# Editing a minibinder against a Zooshikella DUF2845 protein

The target is a DUF2845 domain-containing protein from Zooshikella ganghwensis: MNKYLLSLVFLLLTQSYNAYSASTMMRCGSNLVKVQDDKSTIIQKCGAPITKEFIEREWHYKGDPEKLSKPLQYRLKKGLKLYYTVEQWTYGKPGSFYKHLIFNDNGILQEINTGKRY

The starting design is a 90-residue minibinder: MLRLEFDFDDDDDFDFDEIRELVKEIANLANPDSRARMIYARDRDDGDGDGNRESKSTLEFSDGRVQSFTARRERDDDGRNRLTIRELPQ

Computed backbone of the complex, before any changes:
């Protein structure tokens, strides 16, 4: 793409990245943390979470099943279940929804989920 | 940490080669920017005759990460078969 078209796409993308999405960013006062930040950055910007816990999650394939190998399709039909463990931190304060931060095994933020109201 | 579970009938036999291919395919689906290949595999037959079997394997991803896992076939006291695949800590 030429340089003018790339500039227009960049401007549109920057509007998308303002704090509209709770799934990619979390506000902590005047600070923001985002997916791909590490634990130390989040502590520095947001302080300690209310809780830290390990939770187990079921993995679900979300693409076209026909693109999976036939053996995998067969085993999923027969009840193969996939689970993985993540670390979850919870943030919140009175009057706001809880936020749940999901970390991978390397301590990198993968998800920000909104929970129940505090 | 990855964990897979599959309960199955006595006559549905898992080949550990099949299991390793499934784990590799799942790893590639979960890591679309990096491809996994099997760099180590060792199977251990049941030495006690109780029907339990174990396999250890290591995947290497194209970004240089390695991940090991075990696969165990176990029969519990009430006769159910379970295949469990667990990621080993690094």
């Amino acid at each position: 793409m030429n340089k003018y078209l790339l500039s227009l796409v960049f401007l549109l993308l920057t509007q998308s990245y303002n704090a509209y999405s709770a799934s990619t960013m979390m506000r902590c006062g005047s600070n923001l943390v985002k997916v791909q930040d590490d634990k130390s950055t989040i502590i520095q910007k947001c302080g300690a979470p209310i809780t830290k816990e390990f939770i187990e999650r079921e993995w679900h394939y979300k693409g076209d099943p026909e693109k999976l190998s036939k053996p995998l399709q067969y085993r999923l039909k027969k009840g193969l279940k996939l689970y993985y463990t993540v670390e979850q931190w919870t943030y919140g304060k009175p009057g706001s929804f809880y936020k749940h931060l999901i970390f991978n095994d390397n301590g990198i933020l993968q998800e920000i989920n909104t929970g129940k109201r505090y | 940490m990855l964990r897979l579970e599959f309960d199955f009938d006595d006559d549905d036999d898992f080949d550990f080669d099949e299991i390793r291919e499934l784990v590799k395919e799942i790893a590639n689906l979960a890591n679309p920017d990096s491809r996994a290949r099997m760099i180590y595999a060792r199977d251990r037959d049941d030495g006690d005759g109780d029907g339990n079997r174990e396999s250890k394997s290591t995947l290497e991803f194209s970004d240089g990460r390695v991940q090991s896992f075990t696969a165990r076939r176990e029969r519990d006291d009430d006769g159910r078969n379970r295949l469990t695949i667990r990621e080993l800590p690094q």

The binder's first strand pairs with a target strand through backbone hydrogen bonds to target Lys81, Tyr83 and Thr85. Alongside it, the binder's first helix covers a hydrophobic patch that includes target Leu68, Pro71, Leu72 and Leu82. Target Arg75 and Lys78 form a positively charged rim.

All structures here are models, and it is calculation, not experiment, that says whether an edit strengthens binding, weakens it or leaves it alone. Each round edits the current lead, meaning the best design so far, and is compared with it.

## Round 1: L2I

L2I leaves predicted affinity about the same. Binder position 2, in the first strand, only grazes target Tyr83 as either leucine or isoleucine, so moving the side chain's branch probably matters little. The starting design remains the current lead.

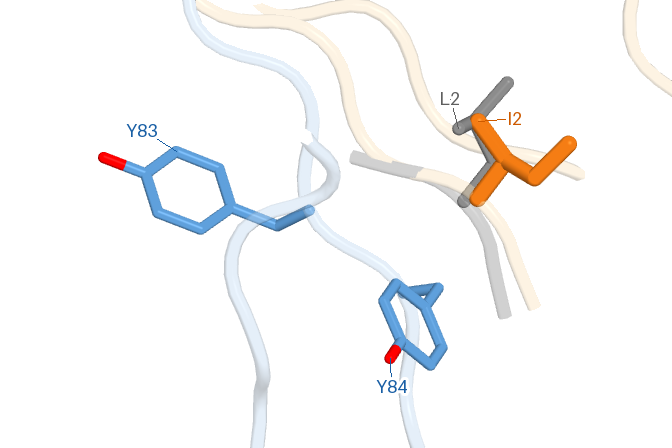
L2I beside target Tyr83 and Tyr84, with the old side chain gray, the new one orange and target residues blue. Each close-up shows one of several predicted models, with close polar atoms joined by dashes; the text goes by what most predictions agree on, which may be fewer bonds.

## Round 2: E87D

With E87D, computed binding is essentially unchanged, and the edit is dropped. Neither acid at this position in the binder's fifth strand makes lasting contact with the target.

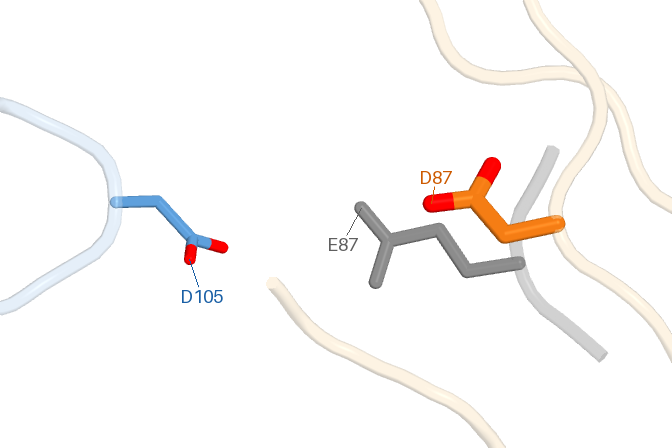
E87D, with target Asp105.

## Round 3: L2F+I26P

L2F+I26P scores far below the current lead and is discarded. Binder Ile26, in the first helix, rests against target Leu72 and Leu82, but the variant cannot be placed reliably on the target. Proline lacks the backbone NH that a helix needs, making it the likelier culprit, though Phe2 may contribute.

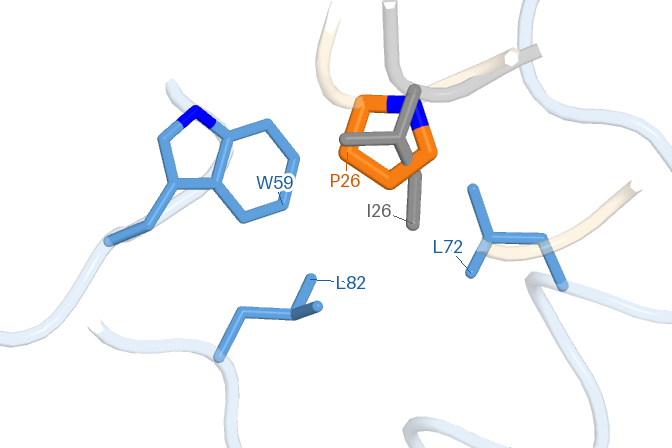
I26P, with target Trp59, Leu72 and Leu82.

## Round 4: E18D+I26F

E18D+I26F is expected to reduce affinity and is not kept. In the binder's first helix, the shorter Asp18 loses Glu18's salt bridge to target Arg75. Binder Phe26 holds target Leu82 but releases Leu72, and binder Leu22 leaves target Pro71. The helix may sit less snugly, through either edit.

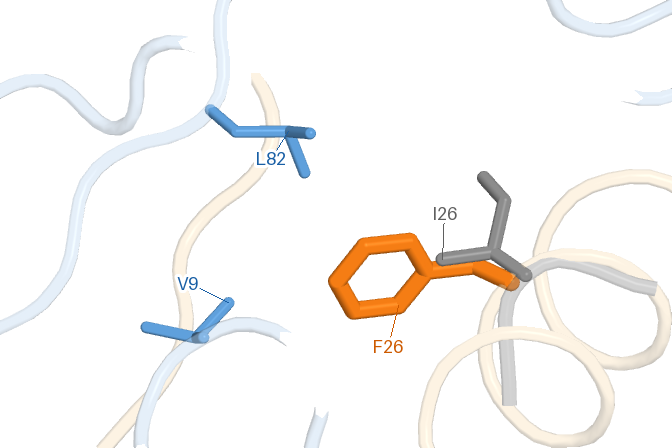
I26F, with target Val9 and Leu82 and the old binder laid onto the new pose.

## Round 5: L4I+D12E

After L4I+D12E, computed binding goes up, and this variant becomes the current lead. Both binder positions keep their partners: Ile4 in the first strand lies against target Leu80 and Leu82, and Glu12 in the following loop pairs with target Arg75.

The differences appear nearby. Binder Leu2 meets target Leu82, binder Phe8 meets target Arg75, and binder Asp9 forms a salt bridge with target Lys78. Meanwhile binder Phe14, Glu18 and Leu22 let go of that arginine. This rearrangement may explain the gain, but neither edit can be credited alone.

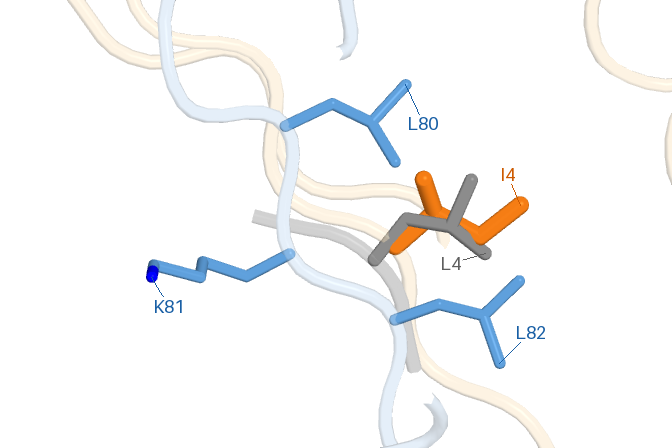
L4I, with target Leu80, Lys81 and Leu82.

## Round 6: L22I

L22I gives higher predicted affinity and joins the current lead. In the binder's helix, Leu22 touches target Pro71 and Leu72, whereas Ile22 touches only the proline. Binder Asp7 also gains a backbone hydrogen bond to target Arg75. Isoleucine's different branching may let the binder settle more favorably, since its own contacts do not explain the gain.

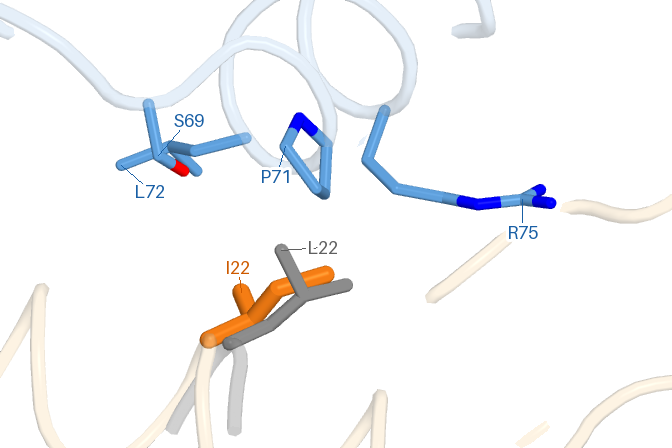
L22I, with target Ser69, Pro71, Leu72 and Arg75.

## Round 7: R3H+E25Y

R3H+E25Y makes the design much less likely to bind, by the model, and is rejected. In the binder's strand, His3 keeps the contacts with target Tyr83 but replaces Arg3's salt bridge to target Glu56 with a hydrogen bond and packing. In its helix, Tyr25 adds contact with target Leu68 but loses Glu25's hydrogen bond to the side chain of target Ser69. Binder residues 7 to 9 also lose their rim contacts, although Glu12 and Glu18 gain salt bridges there. Weaker polar pairing at either edited position could be responsible.

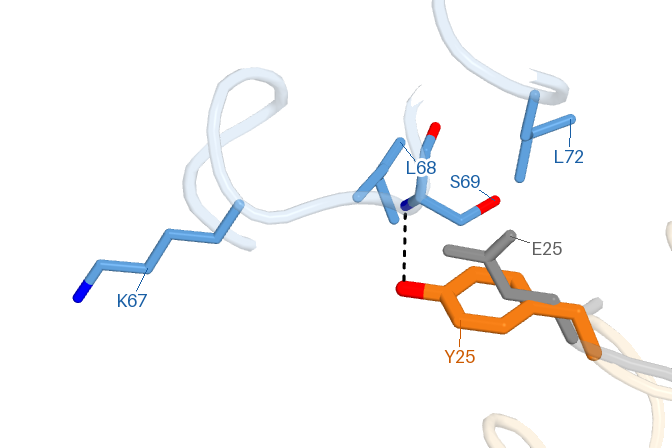
E25Y, with target Lys67, Leu68, Ser69 and Leu72.

## Round 8: D7N+D9R

D7N+D9R scores level with the current lead, which stays. Binder Asn7 retains the backbone hydrogen bond to target Arg75 and adds a bond to the backbone of target Gly79. Binder Arg9 gives up the salt bridge to target Lys78 and merely brushes target Tyr74. Either that bridge is dispensable or the new bond offsets its loss.

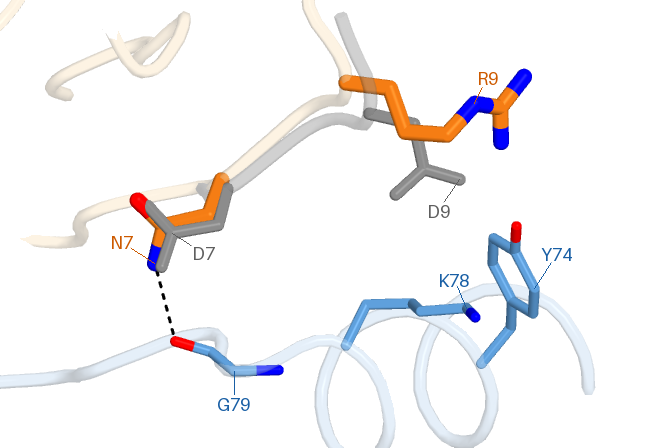
D7N+D9R, with target Tyr74, Lys78 and Gly79.

## Round 9: L2M+I26K

With L2M+I26K, predicted affinity is far lower, so both edits are dropped. Binder Leu2 and Ile26 both touch target Leu82 in the current lead, while the variant yields no trustworthy complex. Burying lysine's charge against target Leu72 and Leu82 would plausibly be costly, but its effect cannot be separated from that of Met2.

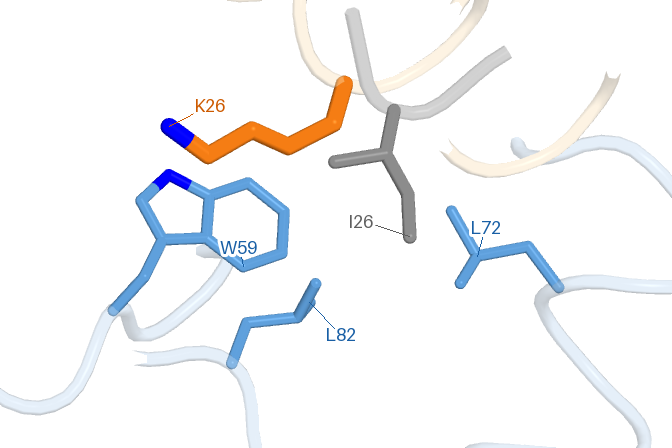
I26K, with target Trp59, Leu72 and Leu82.

## Round 10: E25S

E25S sends computed binding down and is set aside. Binder Glu25 hydrogen-bonds to both the backbone and side chain of target Ser69 and leans against that serine and target Leu72. Ser25 keeps only the side-chain bond. This single edit suggests that glutamate's reach helps anchor the helix.

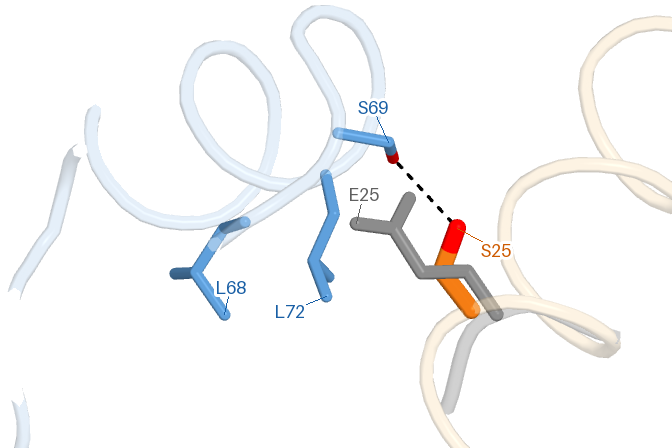
E25S, with target Leu68, Ser69 and Leu72.

## Round 11: L2P+E12N

L2P+E12N is expected to reduce affinity sharply and goes no further. Binder Pro2 loses contact with target Leu82, and neighboring Met1 loses its backbone pairing with target Thr85. Neutral Asn12 forfeits the salt bridge to target Arg75, although binder Asp13 and Glu18 step in. A frayed strand, the lost charge or both could account for the drop.

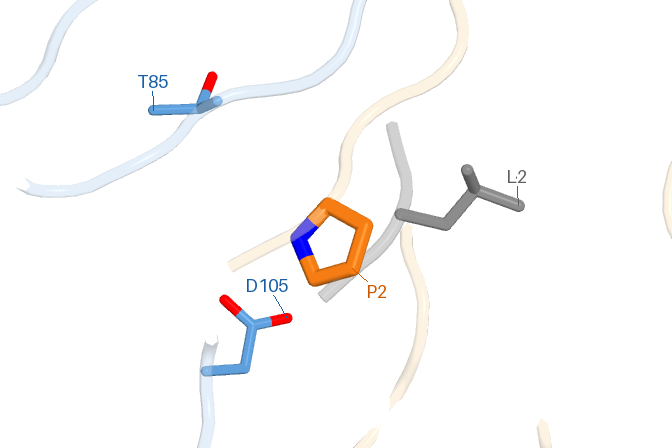
L2P, with target Thr85 and Asp105 and the old binder laid onto the new pose.

## Round 12: R3A+D9A

For R3A+D9A, computed binding falls steeply, and the current lead stands. Binder Ala3 preserves backbone pairing with target Tyr83 but loses both the packing against it and the salt bridge to target Glu56. Binder Ala9 loses the bridge to target Lys78. Since losing that bridge is tolerated in round 8, removing Arg3 is the likelier cause.

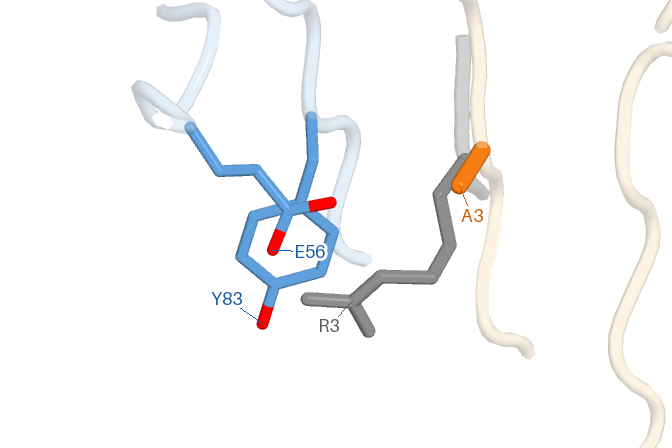
R3A, with target Glu56 and Tyr83.

## Round 13: M1S+F6Y

M1S+F6Y makes little difference to predicted affinity and is not adopted. Binder Ser1 still pairs with target Thr85. In the binder's strand, Tyr6 keeps Phe6's contacts with target Arg75 and Leu80, hydrogen-bonds to the arginine, and reaches target Lys78 and Gly79. Binder residues 7 to 9 lose their rim contacts, perhaps cancelling those gains.

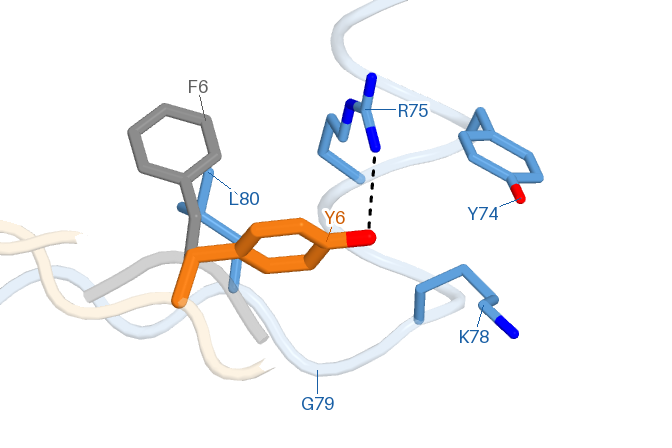
F6Y, with target Tyr74, Arg75, Lys78, Gly79 and Leu80.

## Round 14: M1H+D9Q

M1H+D9Q scores below the current lead and is dropped. Binder His1 keeps backbone pairing with target Thr85 but loses a further hydrogen bond to it. Binder Gln9 no longer engages target Lys78, and binder Asp7 loses its bond to target Arg75. Similar losses are tolerated in rounds 8 and 13, so the contacts leave the cause unclear.

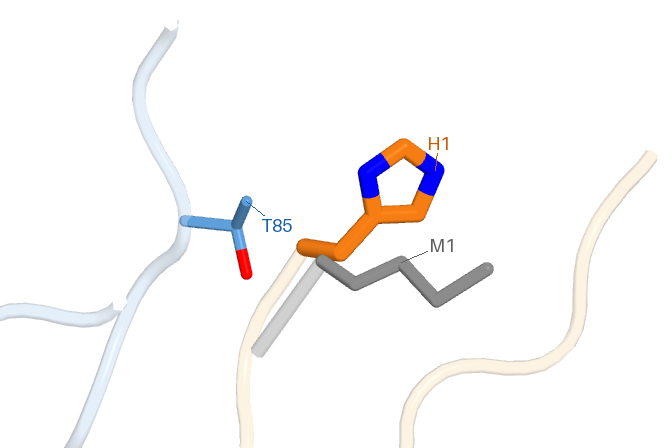
M1H, with target Thr85.

## Round 15: I4W+I26W

Under I4W+I26W, computed binding holds steady, so the current lead keeps its isoleucines. Binder Trp4 still covers target Leu80 and Leu82. Binder Trp26 retains target Leu82 and trades target Leu72 for Trp59. The patch evidently has room for large rings, so bulk alone is unlikely to explain round 4.

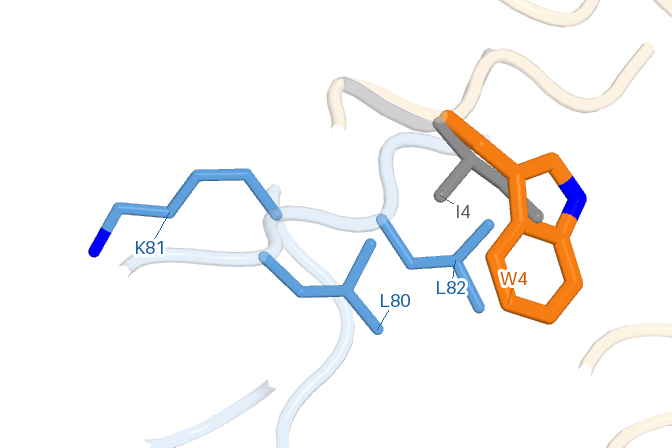
I4W, with target Leu80, Lys81 and Leu82.

## Round 16: F8Q+I22Y

F8Q+I22Y is far less likely to bind, by the model, and is discarded. Binder Gln8 loses the contact that Phe8's ring makes with target Arg75, and its neighbors Asp7 and Asp9 also release the rim. Binder Tyr22 spreads from target Pro71 onto Leu72 and Arg75. The missing ring or crowding by tyrosine may outweigh these added contacts.

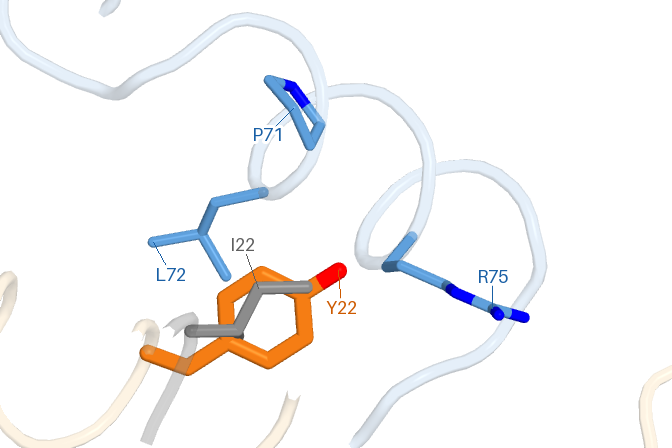
I22Y, with target Pro71, Leu72 and Arg75.

## Round 17: A30M+Q67M

A30M+Q67M is expected to enhance affinity, and both edits enter the current lead. In the binder's helix, Ala30 has no stable partner on the target, whereas the longer, flexible Met30 nestles against target Trp59 and Leu82. Binder Leu29 also gains that tryptophan, while binder Leu2 leaves target Leu82. Position 67, in the binder's fourth strand, makes no lasting target contact before or after. Wider hydrophobic coverage by Met30 is the plausible explanation, though it is not tested alone.

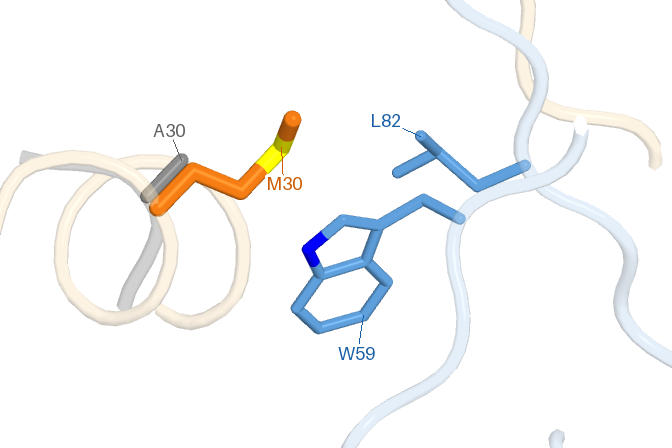
A30M, with target Trp59 and Leu82.

## Round 18: D7E+D9T

D7E+D9T leaves predicted affinity roughly where it is and is not kept. Binder Asp7 by now only skims the rim, and Glu7 restores a backbone hydrogen bond to target Arg75. Binder Thr9 reduces the salt bridge with target Lys78 to a glancing touch. The two effects may balance, or both may be small.

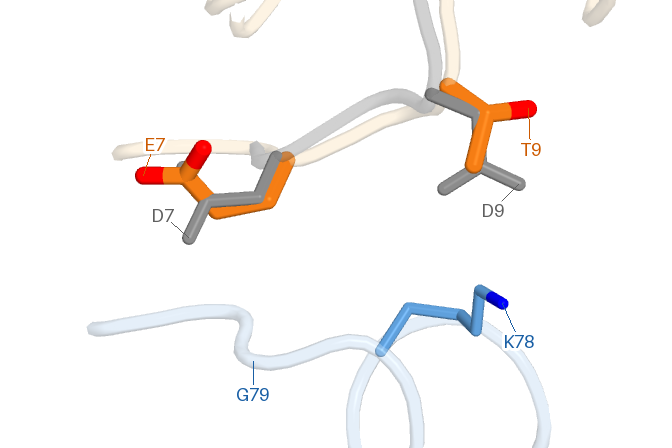
D7E+D9T, with target Lys78 and Gly79.

## What this target wants from a binder

The best design comes from round 17, carries L4I+D12E+L22I+A30M+Q67M, and has far higher predicted affinity than the start, with a confidently modelled interface.

Its sequence is: MLRIEFDFDDDEDFDFDEIREIVKEIANLMNPDSRARMIYARDRDDGDGDGNRESKSTLEFSDGRVMSFTARRERDDDGRNRLTIRELPQ

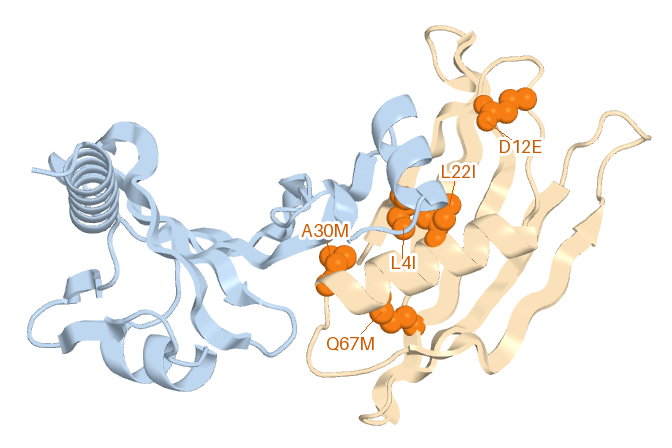
The final complex, with the target pale blue, the binder pale orange and side chains that differ from the start as orange spheres.

The predictions favor a binder strand whose residues 1, 3 and 5 pair with the backbone of target Thr85, Tyr83 and Lys81. On that strand, they favor Arg3 opposite target Glu56 and a hydrophobic residue at position 4 against target Leu80 and Leu82. Around target Arg75, the preferred design places aromatic rings at binder positions 6 and 8 and an acid at 12. Binder positions 7 and 9 appear more adaptable.

On the binder's helix, the predictions favor Ile22 against target Pro71, the long polar Glu25 at target Ser69, and hydrophobic side chains at 26, 29 and 30 covering target Trp59, Tyr61, Leu68, Leu72 and Leu82.

They disfavor shortening binder Glu25 to serine. On evidence from paired edits only, they also argue against proline in the binder's contacting strand or helix, lysine at 26, replacing Arg3, and combining the loss of Phe8 with tyrosine at 22.